# A minibinder on the strands of a winged helix domain

The binder covered a surface of short strands, an adjoining loop and the edge of a helix on a bacterial winged helix DNA-binding domain-containing protein. This surface mixed exposed backbone with hydrophobic, acidic and basic side chains.

Target sequence: MPDLNKIIHQPARLKIMAMLNAMPIDADVDFVYLRDELKMTDGNLGSHLTKLEDANYLKQKKTFVGKKPRTYIRLTSKGRSHFETHVTLLKEILG

Starting binder, 94 residues: SYEEKLEALQGAARFSFKKKKALIRFIRETIERVKKDPNLLNFAGNLGSIYKYVEKQGDEELAMETFEAFVDIVELGDREKVLEKLRYILRRLE

Backbone model:
């Protein structure tokens, strides 16, 4: 039986990882944009991002756009690699 | 007003780039998409992201060019002016 990544294999976190993996390479992604695209609340997205960051799959950076604080998110190379492995395992399971 | 448009441009920044090479690649992709997408408003966020980078580098002329391309999108709908400015920005960065 293939071992699925328990951190990534959760509906919200899978969507987050998939979205981040599809973004321009070497770009940090705006939290508000990610929230709106995934149709999540601030709290829900923030909670899942924390779990992914604790696993070292992504980094969050707080900065400013003009005078307003903004959070940007980037996949780490570990996060991208583990997501790609997870996708491969899912494809093998689903046929 | 100018201040309202600048605020909208800054708020549209969907991506933040640290490497110039990554921004150059993003601009090339933006140009190709602008040629084909019937809705120029889809690119307001792209201009926001470009503006964020060039403003942080302190390139005031390029920041103004990017701002004007944003205005071309949101007020004029002028695809050829947007393309002209994006190509200029790309040449300056390469």
């Amino acid at each position: 039986m293939p071992d699925l990544n328990k951190i990534i294999h959760q509906p919200a976190r899978l969507k987050i990882m998939a979205m981040l993996n599809a973004m321009p390479i070497d770009a940090d992604v705006d939290f508000v944009y990610l929230r709106d695209e995934l149709k999540m609340t601030d709290g829900n997205l923030g909670s899942h991002l924390t779990k992914l960051e604790d696993a070292n799959y992504l980094k969050q950076k707080k900065t400013f756009v003009g005078k307003k604080p903004r959070t940007y998110i980037r996949l780490t190379s570990k996060g991208r690699s583990h997501f790609e492995t997870h996708v491969t395992l899912l494809k093998e399971i689903l046929g | 007003s100018y201040e309202e448009k600048l605020e909208a441009l800054q708020g549209a920044a969907r991506f933040s780039f640290k490497k110039k090479k990554a921004l150059i690649r993003f601009i090339r992709e933006t140009i190709e998409r602008v040629k084909k997408d019937p809705n120029l408003l889809n690119f307001a966020g792209n201009l926001g992201s470009i503006y964020k980078y060039v403003e942080k580098q302190g390139d005031e002329e390029l920041a103004m060019e990017t701002f004007e391309a944003f205005v071309d999108i949101v007020e004029l709908g002028d695809r050829e002016k947007v393309l002209e400015k994006l190509r200029y920005i790309l040449r300056r960065l390469e």

All structures and outcomes were computed rather than measured, with each ranking reflecting a model's prediction of the interface.

Initially, the binder's short strand and preceding loop lay alongside the target, with backbone hydrogen bonds from Arg14 to target Asp30 and from Ser16 to target Asp28. Binder Phe15 rested against target Met23, Pro24, Ala27, Val29 and Tyr33. Each candidate was made from the current lead and compared with it; all mutations are in the binder.

## The strand and its flanking loops

Arg14Met ranked worse than the starting design. Besides its backbone bond, the loop arginine had leaned against target Tyr33, whereas the methionine candidate could not be placed confidently. Methionine can supply the same backbone bond, so the loss may have involved the charged side chain's fit beside the aromatic ring.

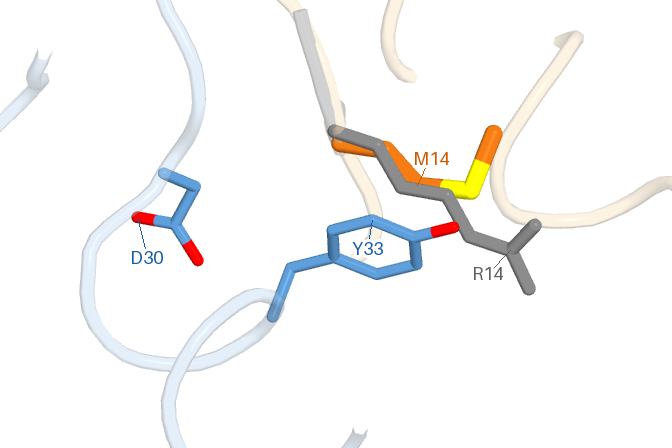
Arg14Met near target Asp30 and Tyr33, with the old side chain gray, the new one orange and target residues blue. Only one of the repeated predictions is pictured each time, with dashes for its possible hydrogen bonds; only those that persist from model to model count as bonds in the text.

Ala13Ile + Phe15Tyr + Ala22Leu also ranked worse, and its position was uncertain. Ala13 had bonded through its backbone to target Tyr72, while Ala22 only grazed the target. Extra bulk in the loop, or a hydroxyl in Phe15's largely hydrophobic surroundings, could have been responsible.

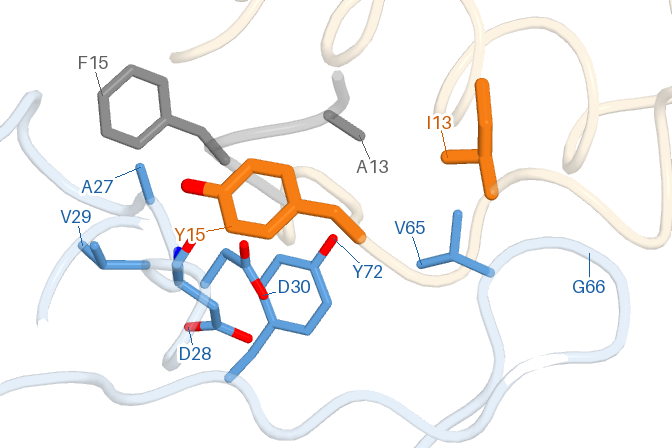
Phe15Tyr and Ala13Ile, overlaid on the earlier pose, near target Ala27 to Asp30 and Tyr72.

Ala13Tyr + Arg14Lys + Lys18Arg + Arg25Met ranked worse too, with no reliable placement. It altered both loops flanking the strand and a peripheral helix position, so no single mutation could be blamed.

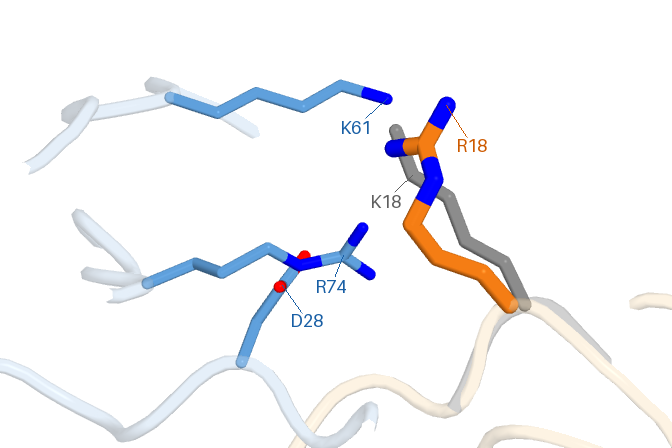
Lys18Arg, overlaid on the earlier pose, near target Asp28, Lys61 and Arg74.

Lys18Arg alone ranked better and became the current lead. The lysine had sat near the like charges of target Lys61 and Arg74. Arginine kept those neighbors but formed a salt bridge with target Asp28, probably helped by the reach of its broad guanidinium group.

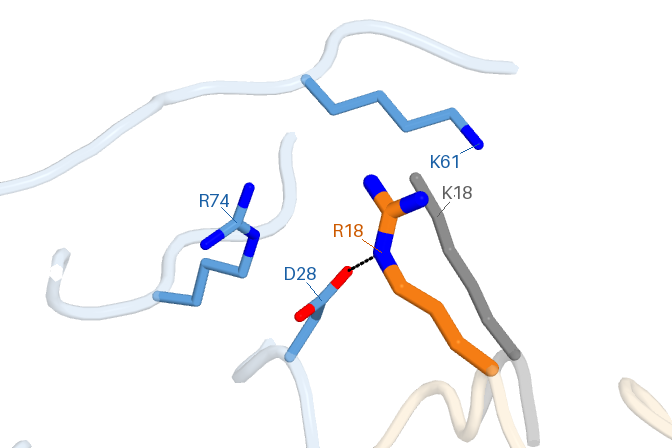
Lys18Arg among target Asp28, Lys61 and Arg74.

## The helices beside the strand

Gly11Asp + Leu47Met + Lys52Leu ranked far better, and all three mutations were carried forward. In the first helix, Asp11 formed a salt bridge with target Lys68, where glycine had no side chain to offer. In the third, position 52 exchanged lysine's contact with target Tyr72 for leucine's hydrophobic contact with target Val65. Position 47 made no lasting contact either way. Binder Gln10 also gained a backbone bond to target Arg70, and binder Phe26 met target Pro24. Charge pairing and hydrophobic fit were both plausible contributors, but neither was isolated.

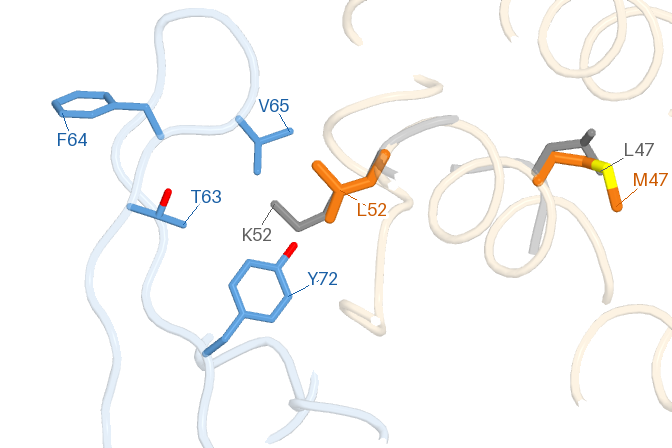
Lys52Leu and Leu47Met near target Thr63, Phe64, Val65 and Tyr72.

## The strand's ends and their neighbors

Arg18His ranked worse. Histidine hydrogen-bonded to target Asp28 in place of the salt bridge, and binder Ala13 lost its backbone bond to target Tyr72. A shorter, mostly neutral side chain appeared to be a poorer partner for the carboxylate.

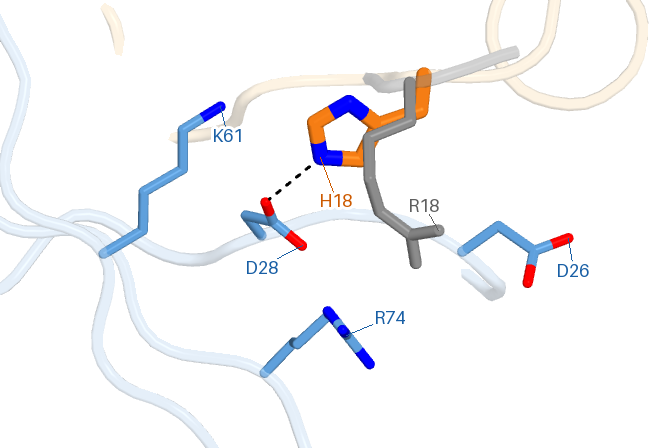
Arg18His near target Asp26, Asp28, Lys61 and Arg74.

Glu7Lys + Arg14Leu + Arg18His ranked far worse. Glu7, in the first helix, had formed a salt bridge with target Lys68; lysine reversed the charge and lost contact. His18 only brushed the target. Leu14 preserved the bond to target Asp30 and the contact with Tyr33, showing that these did not require arginine, although binder Phe15 lost touch with that tyrosine.

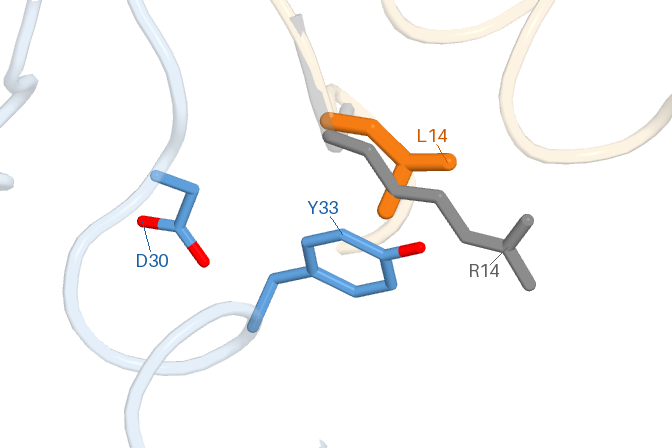
Arg14Leu beside target Asp30 and Tyr33.

Gln10Glu + Ala13Val + Arg25His + Phe26Tyr likewise ranked far worse, leaving the binding mode unresolved. Gln10 had touched target Val65, and both it and Ala13 had bonded through their backbones to target Arg70. New charge or branching might have disturbed this segment, though the second-helix mutations could not be excluded.

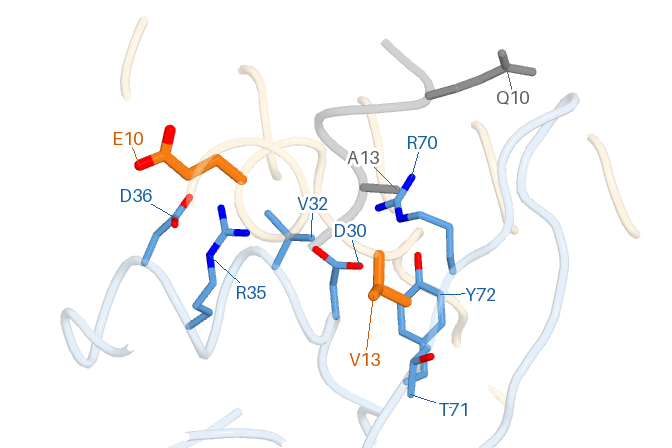
Ala13Val and Gln10Glu, overlaid on the earlier pose, near target Asp30, Arg70 and Tyr72.

Phe17Val on its own ranked far worse. The strand phenylalanine had lain against target Ala27, and with valine the model found no convincing arrangement. Valine generally suits strands, so the loss of the large aromatic surface was the likelier cause.

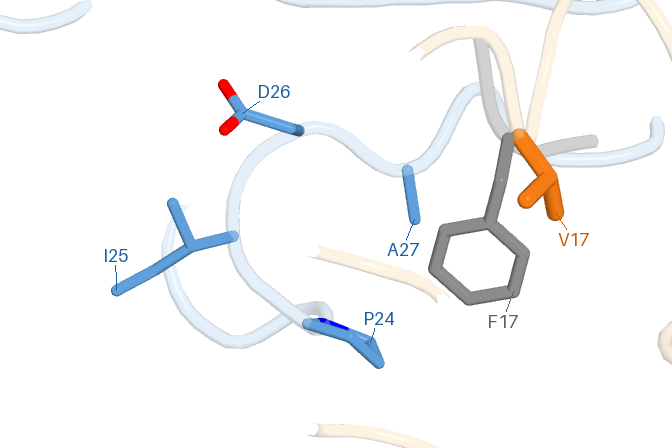
Phe17Val, overlaid on the earlier pose, beside target Pro24 to Ala27.

## The rim around target Val65 and Arg70

Gln10Glu + Leu23Met + Leu52Asp ranked far worse and yielded no dependable complex. Leu23 had made no persistent target contact, but Gln10 and Leu52 had both touched target Val65. Carboxylates are costly to shield from water, which may have made them unsuitable beside this hydrophobic residue.

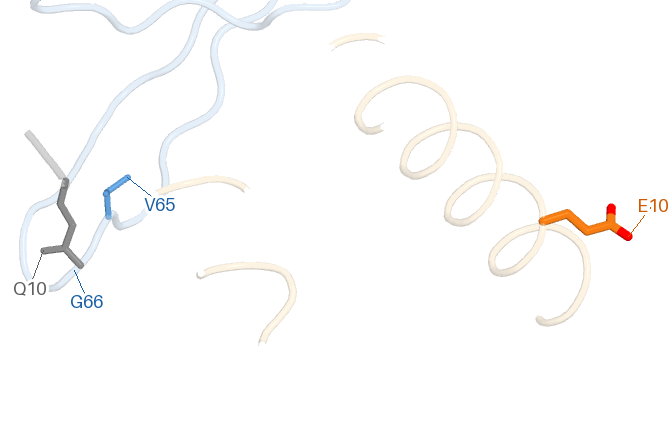
Gln10Glu, overlaid on the earlier pose, near target Val65 and Gly66.

Ala13Ser + Lys19Ser + Phe26Tyr + Glu68Lys ranked better, becoming the current lead. Ser13 kept the backbone bond to target Arg70 but not that to Tyr72. Tyr26 maintained the contact with target Pro24, Ser19 remained peripheral, and the binder's own position 68 still made no steady contact. The gains appeared at unchanged binder Arg18, which settled against target Asp26 with a backbone hydrogen bond and a salt bridge. Which mutation encouraged this was unclear.

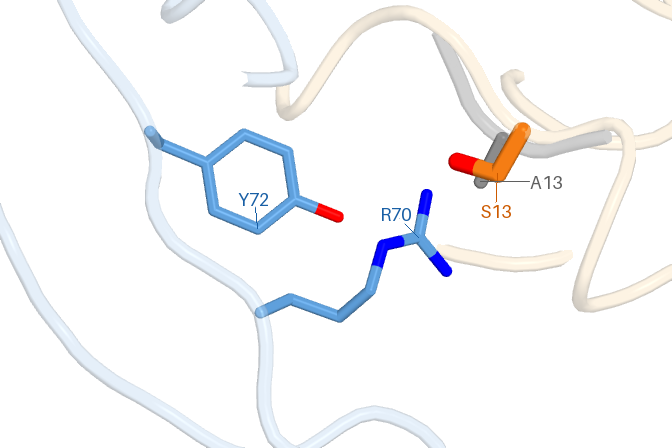
Ala13Ser beside target Arg70 and Tyr72.

Glu7His + Arg14Lys + Ser19Trp ranked far worse, with no trustworthy docking. It removed the acid paired with target Lys68, shortened the side chain beside target Tyr33 and put a bulky ring near target Asp26. Any of these might have mattered.

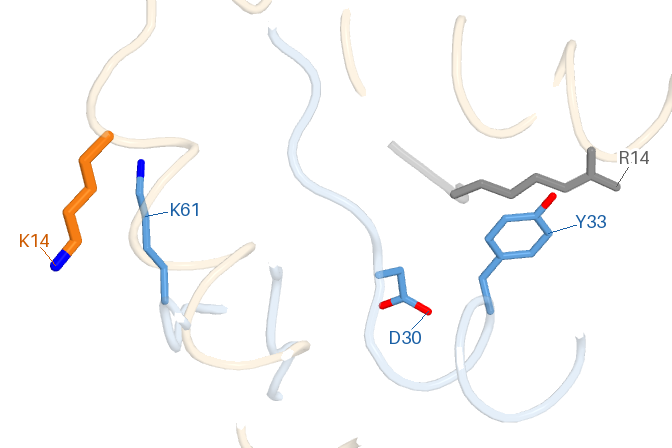
Arg14Lys, overlaid on the earlier pose, near target Asp30, Tyr33 and Lys61.

Glu7Ala + Gln10Lys + Ser13Glu + Leu52Ala also ranked far worse, despite new polar contacts. Glu13 formed a salt bridge with target Arg70 and a hydrogen bond to Tyr72, while binder Arg25 paired with target Asp26. However, Ala7 no longer reached target Lys68, and neither Lys10 nor Ala52 touched target Val65. These losses apparently outweighed the gains.

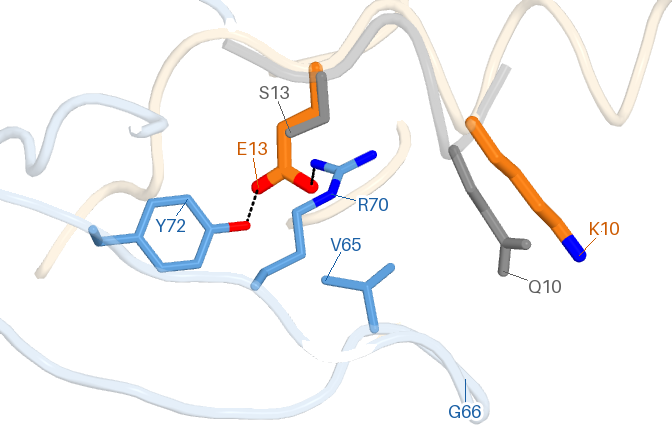
Ser13Glu and Gln10Lys near target Val65, Gly66, Arg70 and Tyr72.

## The second helix and the strand beside target Asp26

Arg33Glu ranked about the same and was not kept. Neither side chain at this second-helix position made lasting contact with the target, consistent with the indifference to charge reversal.

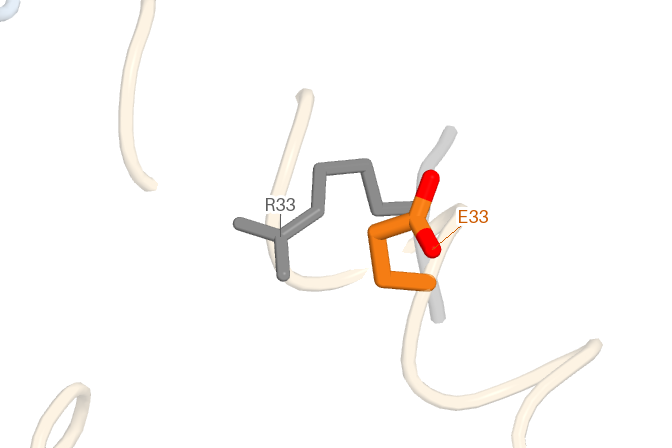
Arg33Glu, with no target residue close enough to be drawn.

Glu7Ile + Arg18Pro + Ala22Phe + Arg25Ile ranked far worse. Proline, which has neither a charge nor a backbone NH, still touched target Asp26 but lost arginine's backbone bond and salt bridges. Ile7 gave up target Lys68, and binder Gln10 left target Val65. New contacts from Phe22 to target Ile25 and Asp26 evidently did not compensate.

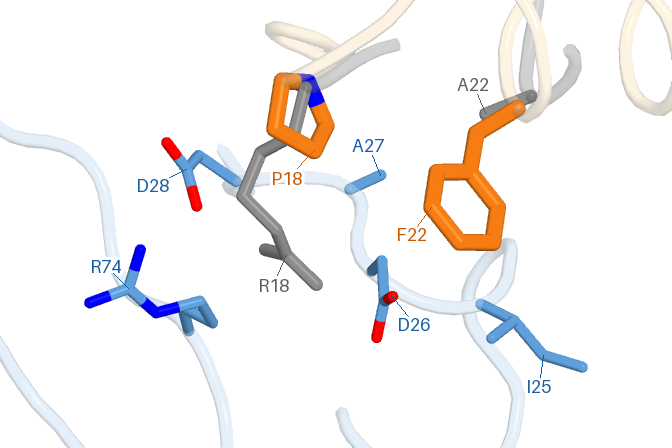
Arg18Pro and Ala22Phe near target Ile25 to Asp28 and Arg74.

Phe17Leu + Arg18Glu + Leu52Val ranked far worse as well, and could not be positioned with confidence. It shrank the side chains facing target Ala27 and Val65, and introduced an acid that might have been repelled by target Asp26 and Asp28.

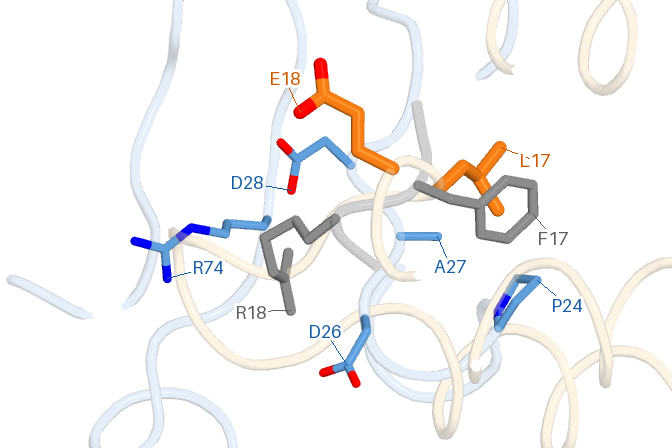
Arg18Glu and Phe17Leu, overlaid on the earlier pose, near target Pro24, Asp26 to Asp28 and Arg74.

Asp11Tyr + Phe17Ile + Arg18Ile ranked far worse, its placement again in doubt. The charges that had paired with target Lys68, Asp26 and Asp28 at these positions were removed along with the ring over Ala27, so their effects could not be separated.

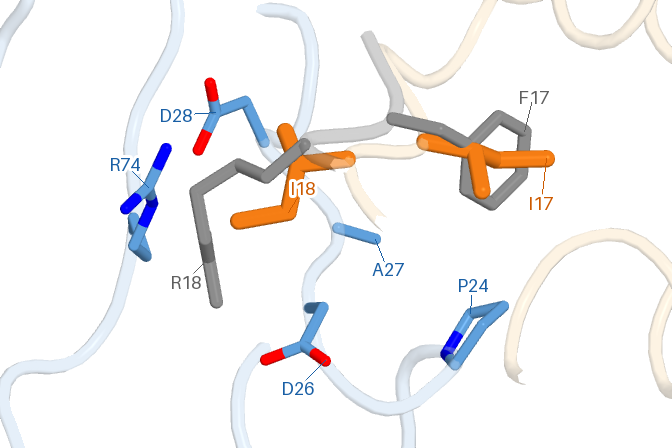
Arg18Ile and Phe17Ile near target Pro24, Asp26 to Asp28 and Arg74.

Gln10Ala + Ser16Glu + Phe17Leu + Arg18Val ranked far worse, without a credible complex. Besides replacing Phe17 and Arg18, it shortened the side chain beside target Val65 and put an acid where Ser16 had bonded to target Asp28 and touched Tyr72. Lost packing and unfavorable charge were both possible causes.

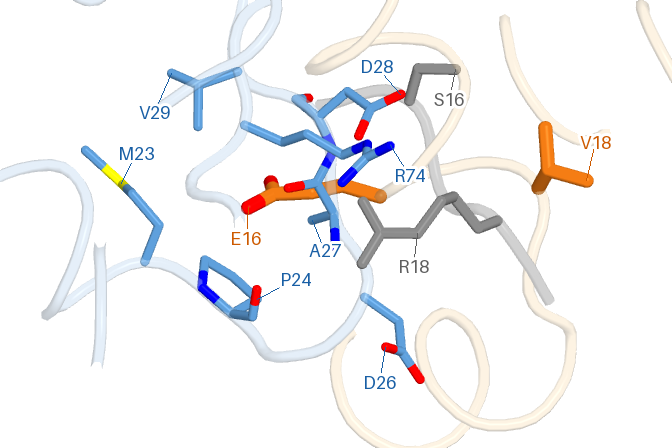
Arg18Val and Ser16Glu, overlaid on the earlier pose, near target Met23, Pro24, Asp26 to Val29 and Arg74.

## What the target wants from a binder

The best design carried Gly11Asp + Ala13Ser + Lys18Arg + Lys19Ser + Phe26Tyr + Leu47Met + Lys52Leu + Glu68Lys. It ranked far better than the start, with a confidently predicted interface.

Final binder: SYEEKLEALQDASRFSFRSKKALIRYIRETIERVKKDPNLLNFAGNMGSIYLYVEKQGDEELAMETFKAFVDIVELGDREKVLEKLRYILRRLE

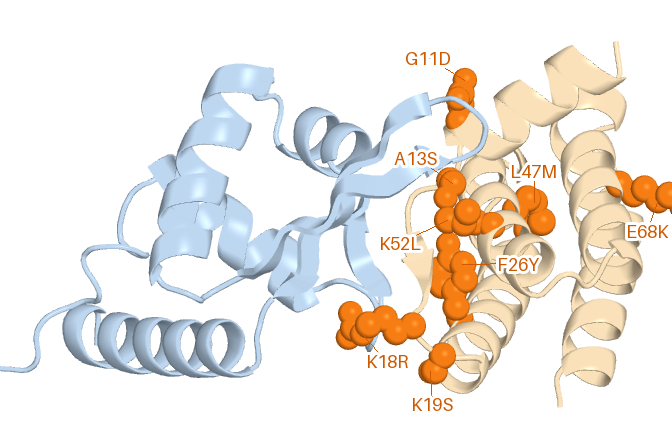
The final complex, with the target pale blue, the binder pale orange and side chains that differ from the start as orange spheres.

The predictions favored a binder whose backbone at positions 14, 16 and 18 paired with target Asp30, Asp28 and Asp26. Single mutations gave the clearest side-chain preferences: arginine over lysine or histidine at 18, facing the target's aspartates; phenylalanine over valine at 17, against target Ala27; and arginine over methionine at 14, beside target Tyr33.

Combined mutations suggested, less firmly, keeping Phe15 on the target's hydrophobic patch, acids at 7 and 11 for target Lys68, Gln10 and Leu52 around target Val65, a small residue at 13 beside target Arg70, and an aromatic ring at 26 against target Pro24.

The predictions disfavored candidates with smaller aliphatic residues at 17, proline or an acid at 18, or acids beside target Val65. New contacts at the rim did not rescue candidates that gave up the established salt bridges and hydrophobic packing.